The target is a cytidyltransferase-like domain-containing protein from Prasinovirus: MKSVVFTYGRFNPPHKGHRLMIEQVIETARRANKTPIVVVSHSVGNAKNPLPVENKMRILRRWFPNVTIVASSKDKSIAKIAQNFNKNSIMVVGQNRENSFKFLPFKKVAVPRTLNAPSATMARAAAKAGNTRAFKNMTGYNLTPNLKNKIIKANGKK

The starting design is a 65-residue minibinder: NDDDKDYGDLTNDQKDRLVKVLSKHMSDEKADDITQLFDDGMYKAVAKQLSKSLRKKARKILKSN

Modelled complex:
């Protein structure tokens, strides 16, 4: 069983705040001599989950080519993935969200959220408005037509 | 019991309804986390975090597909 430092989230879309969170996972793992892992939720299709796993994973792997990034699935939930983690492993969570994951038997380390950090809600709103400059400023990558269309479709433009 | 049942993949309507119901009783962030965990198939573990009343409302939504 591996000793890991991990996080789990939607990353939909990935943005600069998520990038900073994963950098904290990597640094915490380095200091604790553990393996950094990012677990990405497979949820897709509703307003808060416009992008499928493929889009999210491609972006995250470009940012962190040497970090283990895995996706959950219907047959492999976060709980099942975490069964392979040594009990001394650490879960990194956003501030005030520790209780959401208390069913996972790991120490939780909270990452503070700065007042000016982007959010997935803000990034989706920029995409819906066609504001490519704001989207890139929040995320660090271009709002392609493919990404824009998926975000608009999932937000009830039917 | 229904808490152990595999409800399959949730529809977009079910996910949005779950967030709406849960947000009346907790922060939006926690409601999102719980809805995500339901969509991830974590029904029993997540239901334990809910009051009996709220658990019943969530189950009704999960069965509505």
């Amino acid at each position: 069983m591996k000793s890991v430092v991990f996080t789990y989230g939607r990353f939909n879309p990935p943005h600069k705040g998520h990038r900073l969170m994963i950098e904290q996972v990597i640094e915490t793992a380095r200091r604790a001599n553990k393996t950094p892992i990012v677990v990405v939720s497979h949820s897709v299709g509703n307003a808060k989950n416009p992008l499928p796993v493929e889009n999210k994973m491609r972006i995250l792997r470009r940012w962190f080519p040497n970090v283990t990034i895995v996706a959950s699935s219907k047959d492999k939930s976060i709980a099942k993935i975490a069964q392979n983690f040594n009990k001394n492993s650490i879960m990194v969570v956003g501030q005030n969200r520790e209780n959401s994951f208390k069913f996972l038997p790991f120490k939780k380390v909270a990452v503070p959220r700065t007042l000016n950090a982007p959010s997935a809600t803000m990034a989706r709103a920029a995409a819906k408005a066609g504001n490519t400059r704001a989207f890139k400023n929040m995320t660090g990558y271009n709002l392609t037509p493919n990404l824009k269309n998926k975000i608009i479709k999932a937000n009830g433009k039917k | 019991n229904d808490d152990d049942k595999d409800y399959g993949d949730l529809t977009n309507d079910q996910k949005d309804r779950l967030v709406k119901v849960l947000s009346k009783h907790m922060s939006d962030e926690k409601a999102d986390d719980i809805t995500q965990l339901f969509d991830d198939g974590m029904y029993k573990a997540v239901a334990k975090q809910l009051s009996k009343s709220l658990r019943k409302k969530a189950r009704k939504i999960l069965k509505s597909n």

The site combines an aromatic patch (target Tyr8, Phe101 and Phe103), basic side chains (target Arg10, Lys48 and Arg97) and a polar loop (target Ser41 to Asn49). The binder lays helix 2 across all three, while helix 1 meets the loop and helix 3 lies against target Phe103. Target residues are labelled as such throughout, and all others belong to the binder.

All structures and outcomes here come from modelling and scoring the complex, not from measurement. Each mutant is built on the current lead, the best design so far, and compared with it.

## Mutant 1: Lys30→Leu

Lys30→Leu leaves predicted binding essentially unchanged. In helix 2, the lysine only grazes target Asn99 and Ser100. Leucine rests against that serine, but hydrogen bonds from Asp40 to target His42 and from Gln49 to the target Ser100 backbone disappear. Gains and losses may cancel, and the starting design remains the current lead.

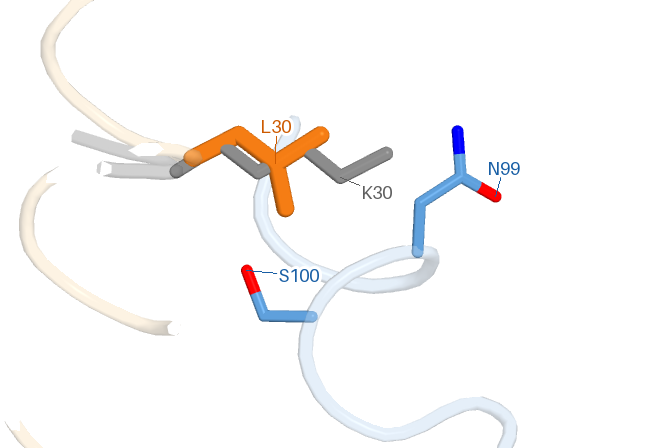
Lys30→Leu, with the old side chain gray, the new one orange, and target Asn99 and Ser100 blue. Each close-up shows one of several predicted models, with close polar atoms joined by dashes; only those that persist from model to model count as bonds in the text.

## Mutant 2: Lys30→Val

Lys30→Val is predicted to stabilize the complex and is carried forward. Valine itself only brushes target Asn96, Arg97 and Ser100, but Leu37 now meets target Tyr8, and Gln49 hydrogen-bonds to the backbone of target Phe103. A compact side chain may let nearby residues settle onto the aromatic patch.

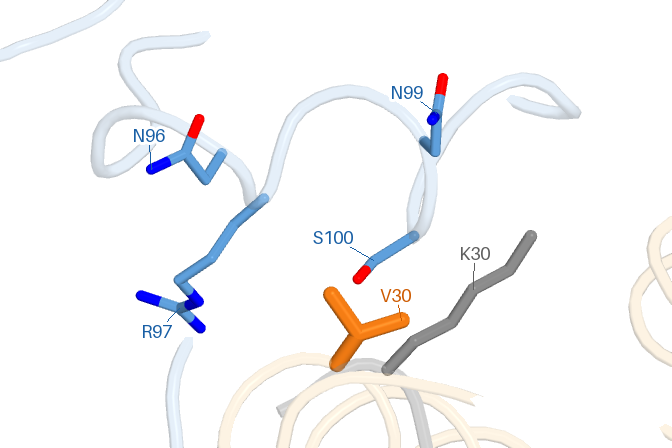
Lys30→Val beside target Asn96, Arg97, Asn99 and Ser100.

## Mutant 3: Asp3→Arg + Asp33→Glu

With Asp3→Arg + Asp33→Glu, predicted affinity is lower, so neither is kept. Loop position 3 has no lasting target contact in either form. In helix 2, Asp33 forms a salt bridge with target Arg97 and a hydrogen bond with target Ser100. Glutamate, one carbon longer, keeps the bridge but loses the hydrogen bond. That is a plausible cause, although the two mutations are not separated.

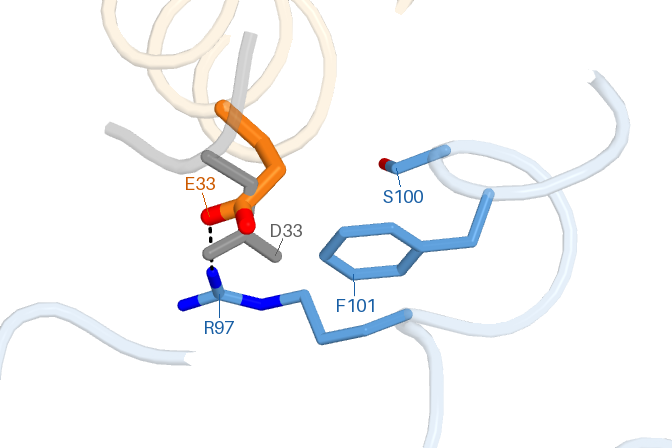
Asp33→Glu with target Arg97, Ser100 and Phe101.

## Mutant 4: Lys5→Asp + Met42→Ala

Lys5→Asp + Met42→Ala is far superior by the score and becomes the current lead. Met42, in helix 3, lies against target Ser77, Ala79 and Phe103, whereas alanine scarcely reaches the serine. Over in helix 1, Asn12 trades hydrogen bonds to the backbone of target Gly45 and Asn46 for bonds to that of target Ala47 and Lys157.

Removing bulk may let the binder seat differently. Loop position 5 makes no stable contact before or after, but its charge reversal could suit this basic site at a distance. Either mutation, or both, could be responsible.

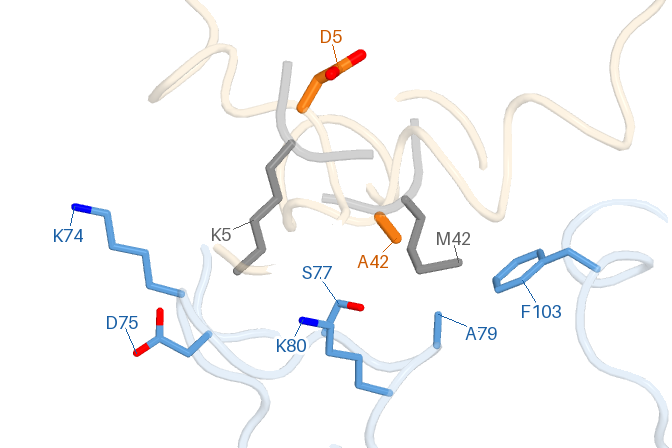
Lys5→Asp + Met42→Ala with target Lys74, Asp75, Ser77, Ala79, Lys80 and Phe103.

## Mutant 5: Asn1→Tyr + Gly41→Gln

Asn1→Tyr + Gly41→Gln is predicted to destabilize the complex strongly and is dropped. Tyrosine loses the terminal asparagine's faint contact with target Lys74 and Asp75. Gly41, in the turn between helices 2 and 3, skims target Ser77. Glutamine instead reaches target Lys74, and neighbouring Asp40 loses its hydrogen bond to target Ser72. A side chain may distort this turn, though the pair alone cannot establish that.

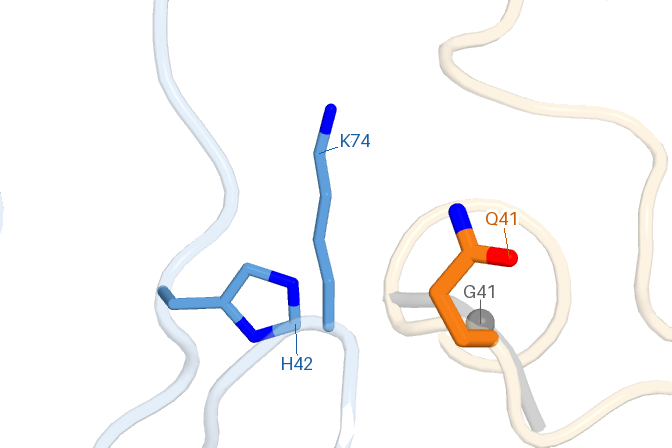
Gly41→Gln near target His42 and Lys74.

## Mutant 6: Asn1→Asp + Asp28→Lys

Predicted affinity is about the same with Asn1→Asp + Asp28→Lys, and the current lead stays. Asp1 makes no steady target contact, and neither does the original Asp28 in helix 2. Lys28 brings a positive charge near target Lys48, and Asp32 loses its salt bridge to target Arg10. These contacts look unfavorable and do not explain the neutral result.

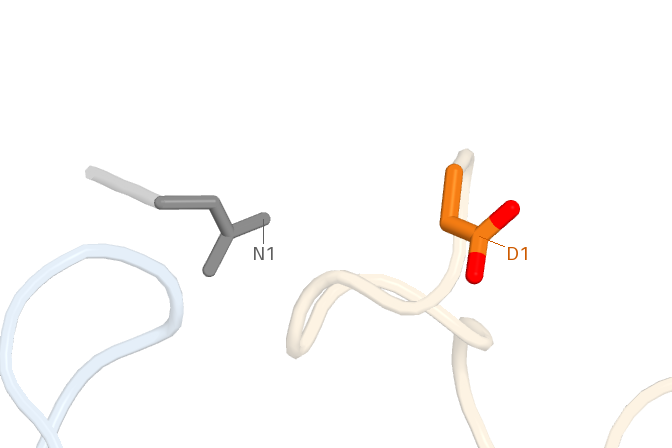
Asn1→Asp, with the old binder overlaid on the new pose and no target residue close enough to draw.

## Mutant 7: Val30→Tyr

Val30→Tyr reduces predicted binding, so valine is retained. In the current lead, valine sits against target Asn99 and Ser100, and tyrosine touches the same pair. Elsewhere Glu29 gains a salt bridge to target Arg97, but Asn12, Lys15 and Asp39 lose hydrogen bonds to the target's polar loop. The large ring may nudge the binder at the expense of that loop.

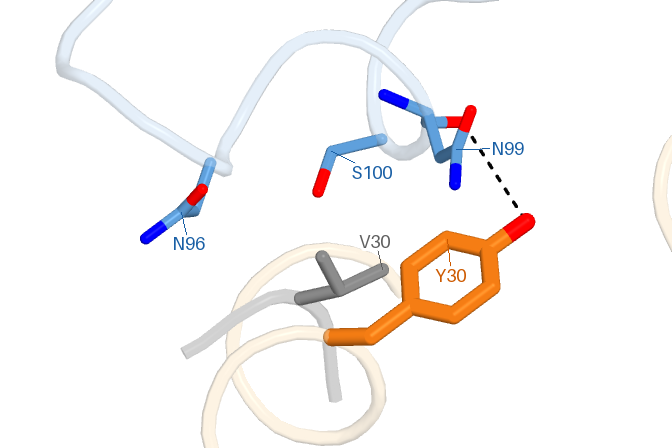
Val30→Tyr with target Asn96, Asn99 and Ser100.

## Mutant 8: Asp2→Pro

Asp2→Pro is predicted to be harmless, but offers no advantage and is not kept. Aspartate only just reaches target Lys80, and proline has no persistent contact. Although Asn12 and Asp39 lose hydrogen bonds to the target's polar loop, this position near the chain end seems to matter little.

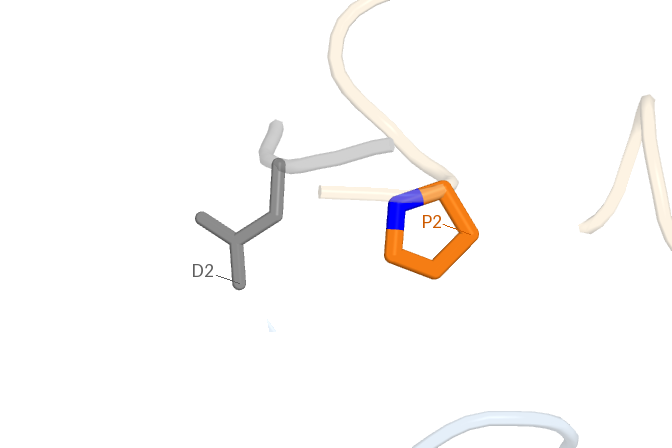
Asp2→Pro, with the old binder laid over the new pose and no target residue within drawing range.

## Mutant 9: Gly41→Ser

Predicted affinity is much lower with Gly41→Ser, and glycine stays. The light touch on target Ser77 vanishes and the binder shifts, losing packing between Lys15 and target Asn46 and between Gln49 and target Lys102. Glycine can adopt backbone angles that strain other residues, and the turn may need them. That would also fit the result with glutamine in mutant 5.

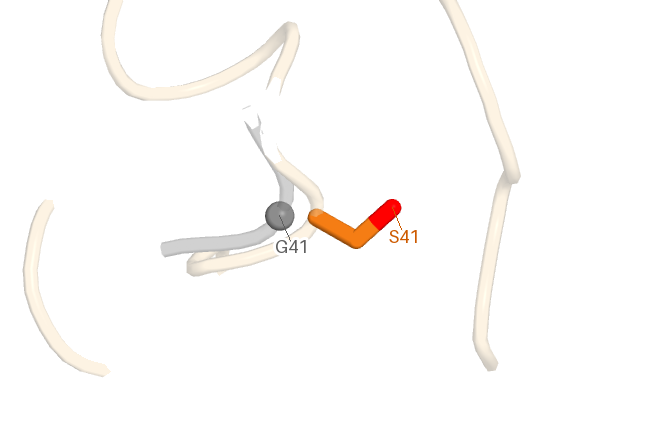
Gly41→Ser, with the old binder superimposed on the new pose and no target residue near enough to show.

## Mutant 10: Gln49→His

Gln49→His improves predicted binding and joins the current lead. From helix 3, glutamine leans on target Lys102 and hydrogen-bonds to the backbone of target Asn99, Lys102 and Phe103. Histidine exchanges these for packing against target Phe103. Meanwhile the Leu10 backbone gains a hydrogen bond to target Asn46, and Asn12 gains one to the target Ala154 backbone. A ring may suit the aromatic patch while positioning helix 1 more favorably.

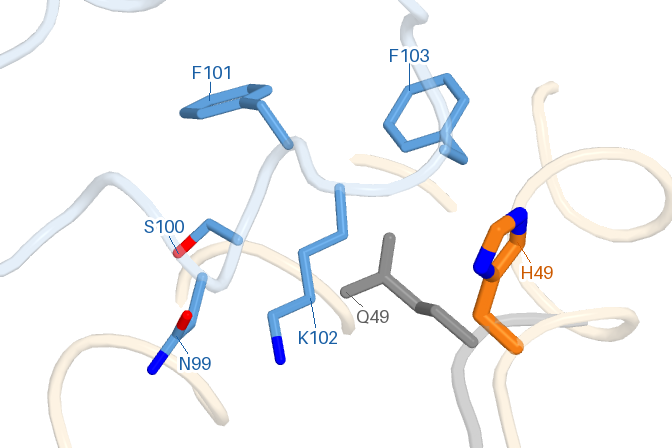
Gln49→His alongside target Asn99 through Phe103.

## Mutant 11: Ile34→Lys

Ile34→Lys is predicted to be very harmful and is rejected. Isoleucine, in helix 2, has only marginal contact with target Ser100, and lysine finds no steady partner. Yet the binder moves, and Leu10 and Asn12 lose hydrogen bonds to target Asn46 and Ala47, respectively. Ile34 probably supports the binder's own hydrophobic core, where a charge would be costly.

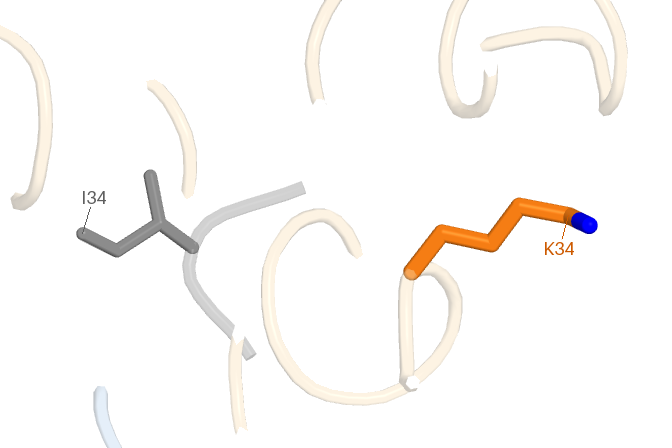
Ile34→Lys, with the old binder aligned to the new pose and no target residue close enough to appear.

## Mutant 12: Asp32→Tyr + Ala45→Ile

Asp32→Tyr + Ala45→Ile is far inferior by the score, and neither is carried forward. Asp32, in helix 2, forms salt bridges with target Arg10 and Lys48, while tyrosine merely lies against the lysine. In helix 3, isoleucine keeps alanine's contact with target Phe103 and adds target Ala79. Lost charge pairing is the likelier cause, but crowding at position 45 cannot be excluded.

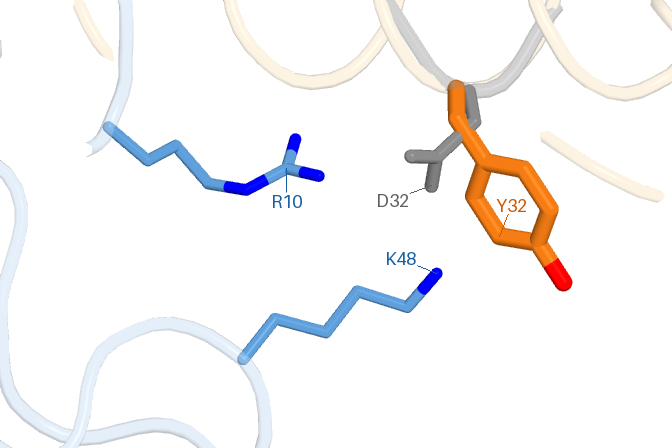
Asp32→Tyr with target Arg10 and Lys48.

## Mutant 13: Glu29→Tyr + Asp33→Arg

Glu29→Tyr + Asp33→Arg sharply reduces predicted binding and is discarded. In the current lead, Glu29 pairs with target Arg113 and Asp33 with target Arg97. The mutant cannot be placed reliably on the target, so its contacts are unknown. Removing both acids from helix 2 and adding a positive charge plausibly turns attraction into repulsion.

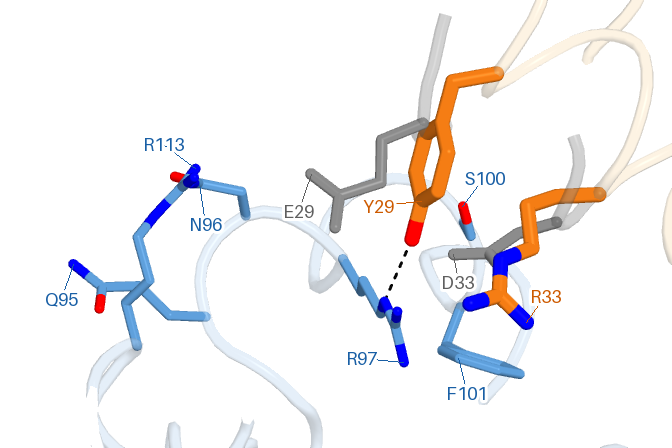
Glu29→Tyr + Asp33→Arg among target Gln95, Asn96, Arg97, Ser100, Phe101 and Arg113.

## Mutant 14: Glu29→Ile

With Glu29→Ile, predicted binding is about unchanged, and the current lead stands. The salt bridge to target Arg113 gives way to packing against target Arg97. That bridge therefore looks dispensable, which points toward Asp33→Arg as the main problem in mutant 13, although tyrosine at position 29 is not tested alone.

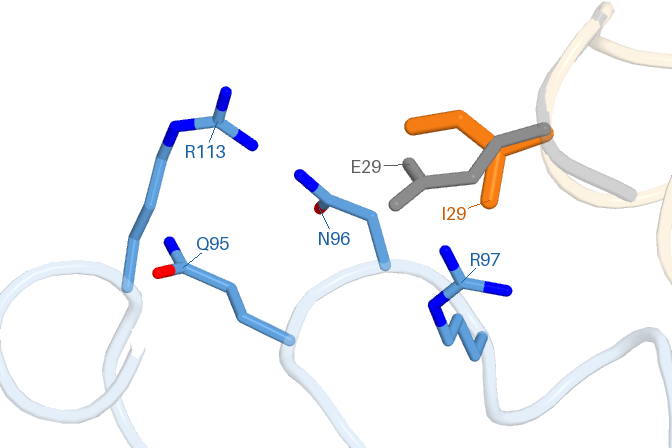
Glu29→Ile with target Gln95, Asn96, Arg97 and Arg113.

## Mutant 15: Asp13→Glu

Asp13→Glu is predicted to be neither helpful nor harmful and is not adopted. Both acids in helix 1 make only glancing contact with target Lys158. Extra length seems unimportant at the rim of the interface.

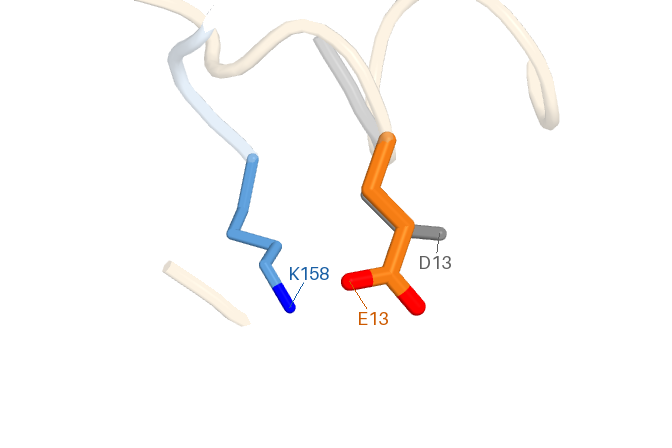
Asp13→Glu near target Lys158.

## Mutant 16: His49→Lys

His49→Lys is predicted to destabilize the complex, so histidine remains. Lysine still touches target Phe103, but the hydrogen bonds from Leu10 to target Asn46 and from Asn12 to target Ala154 are lost, as is the Glu29 salt bridge. Those hydrogen bonds are also absent with glutamine, suggesting that histidine's ring seats the binder better than either flexible chain.

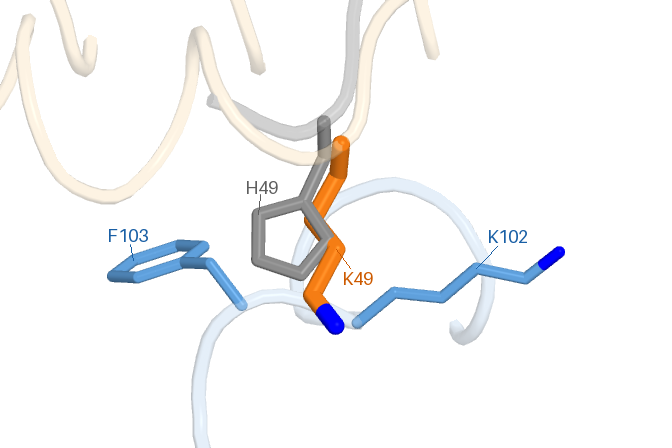
His49→Lys beside target Lys102 and Phe103.

## The resulting design

The best design overall is mutant 10, which carries Lys5→Asp + Lys30→Val + Met42→Ala + Gln49→His: NDDDDDYGDLTNDQKDRLVKVLSKHMSDEVADDITQLFDDGAYKAVAKHLSKSLRKKARKILKSN

It is far superior to the start by the score, and its interface is predicted with confidence.

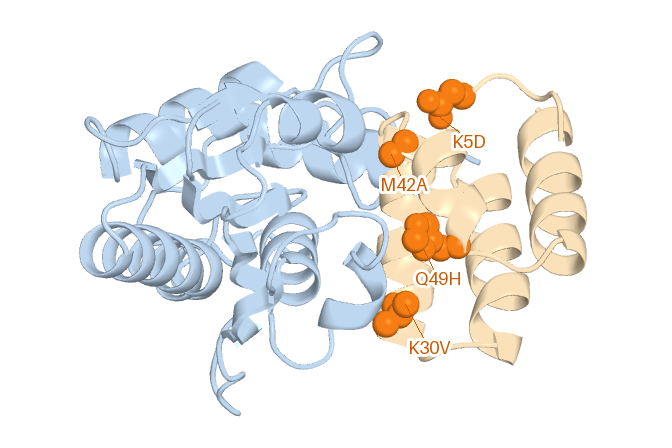
The whole final complex, with the target pale blue, the binder pale orange and side chains that differ from the start as orange spheres.

## What the predictions favor

The predictions favor an acidic helix 2, with Asp32 pairing with target Arg10 and Lys48, and the short Asp33 engaging target Arg97 and Ser100. Both preferences rest on double mutants. Polar Asn12, Lys15, Gln36, Asp39 and Asp40 hydrogen-bond to the target's polar loop, while hydrophobic Leu37 and Val46 cover the aromatic patch, although none of these is varied. Ala45 also meets target Phe103, as does position 49, where histidine is preferred to glutamine or lysine.

Around these contacts, compact side chains do well in the models: valine at 30, glycine at 41, and alanine at 42 together with aspartate at 5. Positions 2, 13 and 29 tolerate the single mutations tried. The predictions argue against a side chain at 41, a charge at 34, a bulky ring at 30, and replacing the aspartates at 32 and 33 that face the target's basic residues.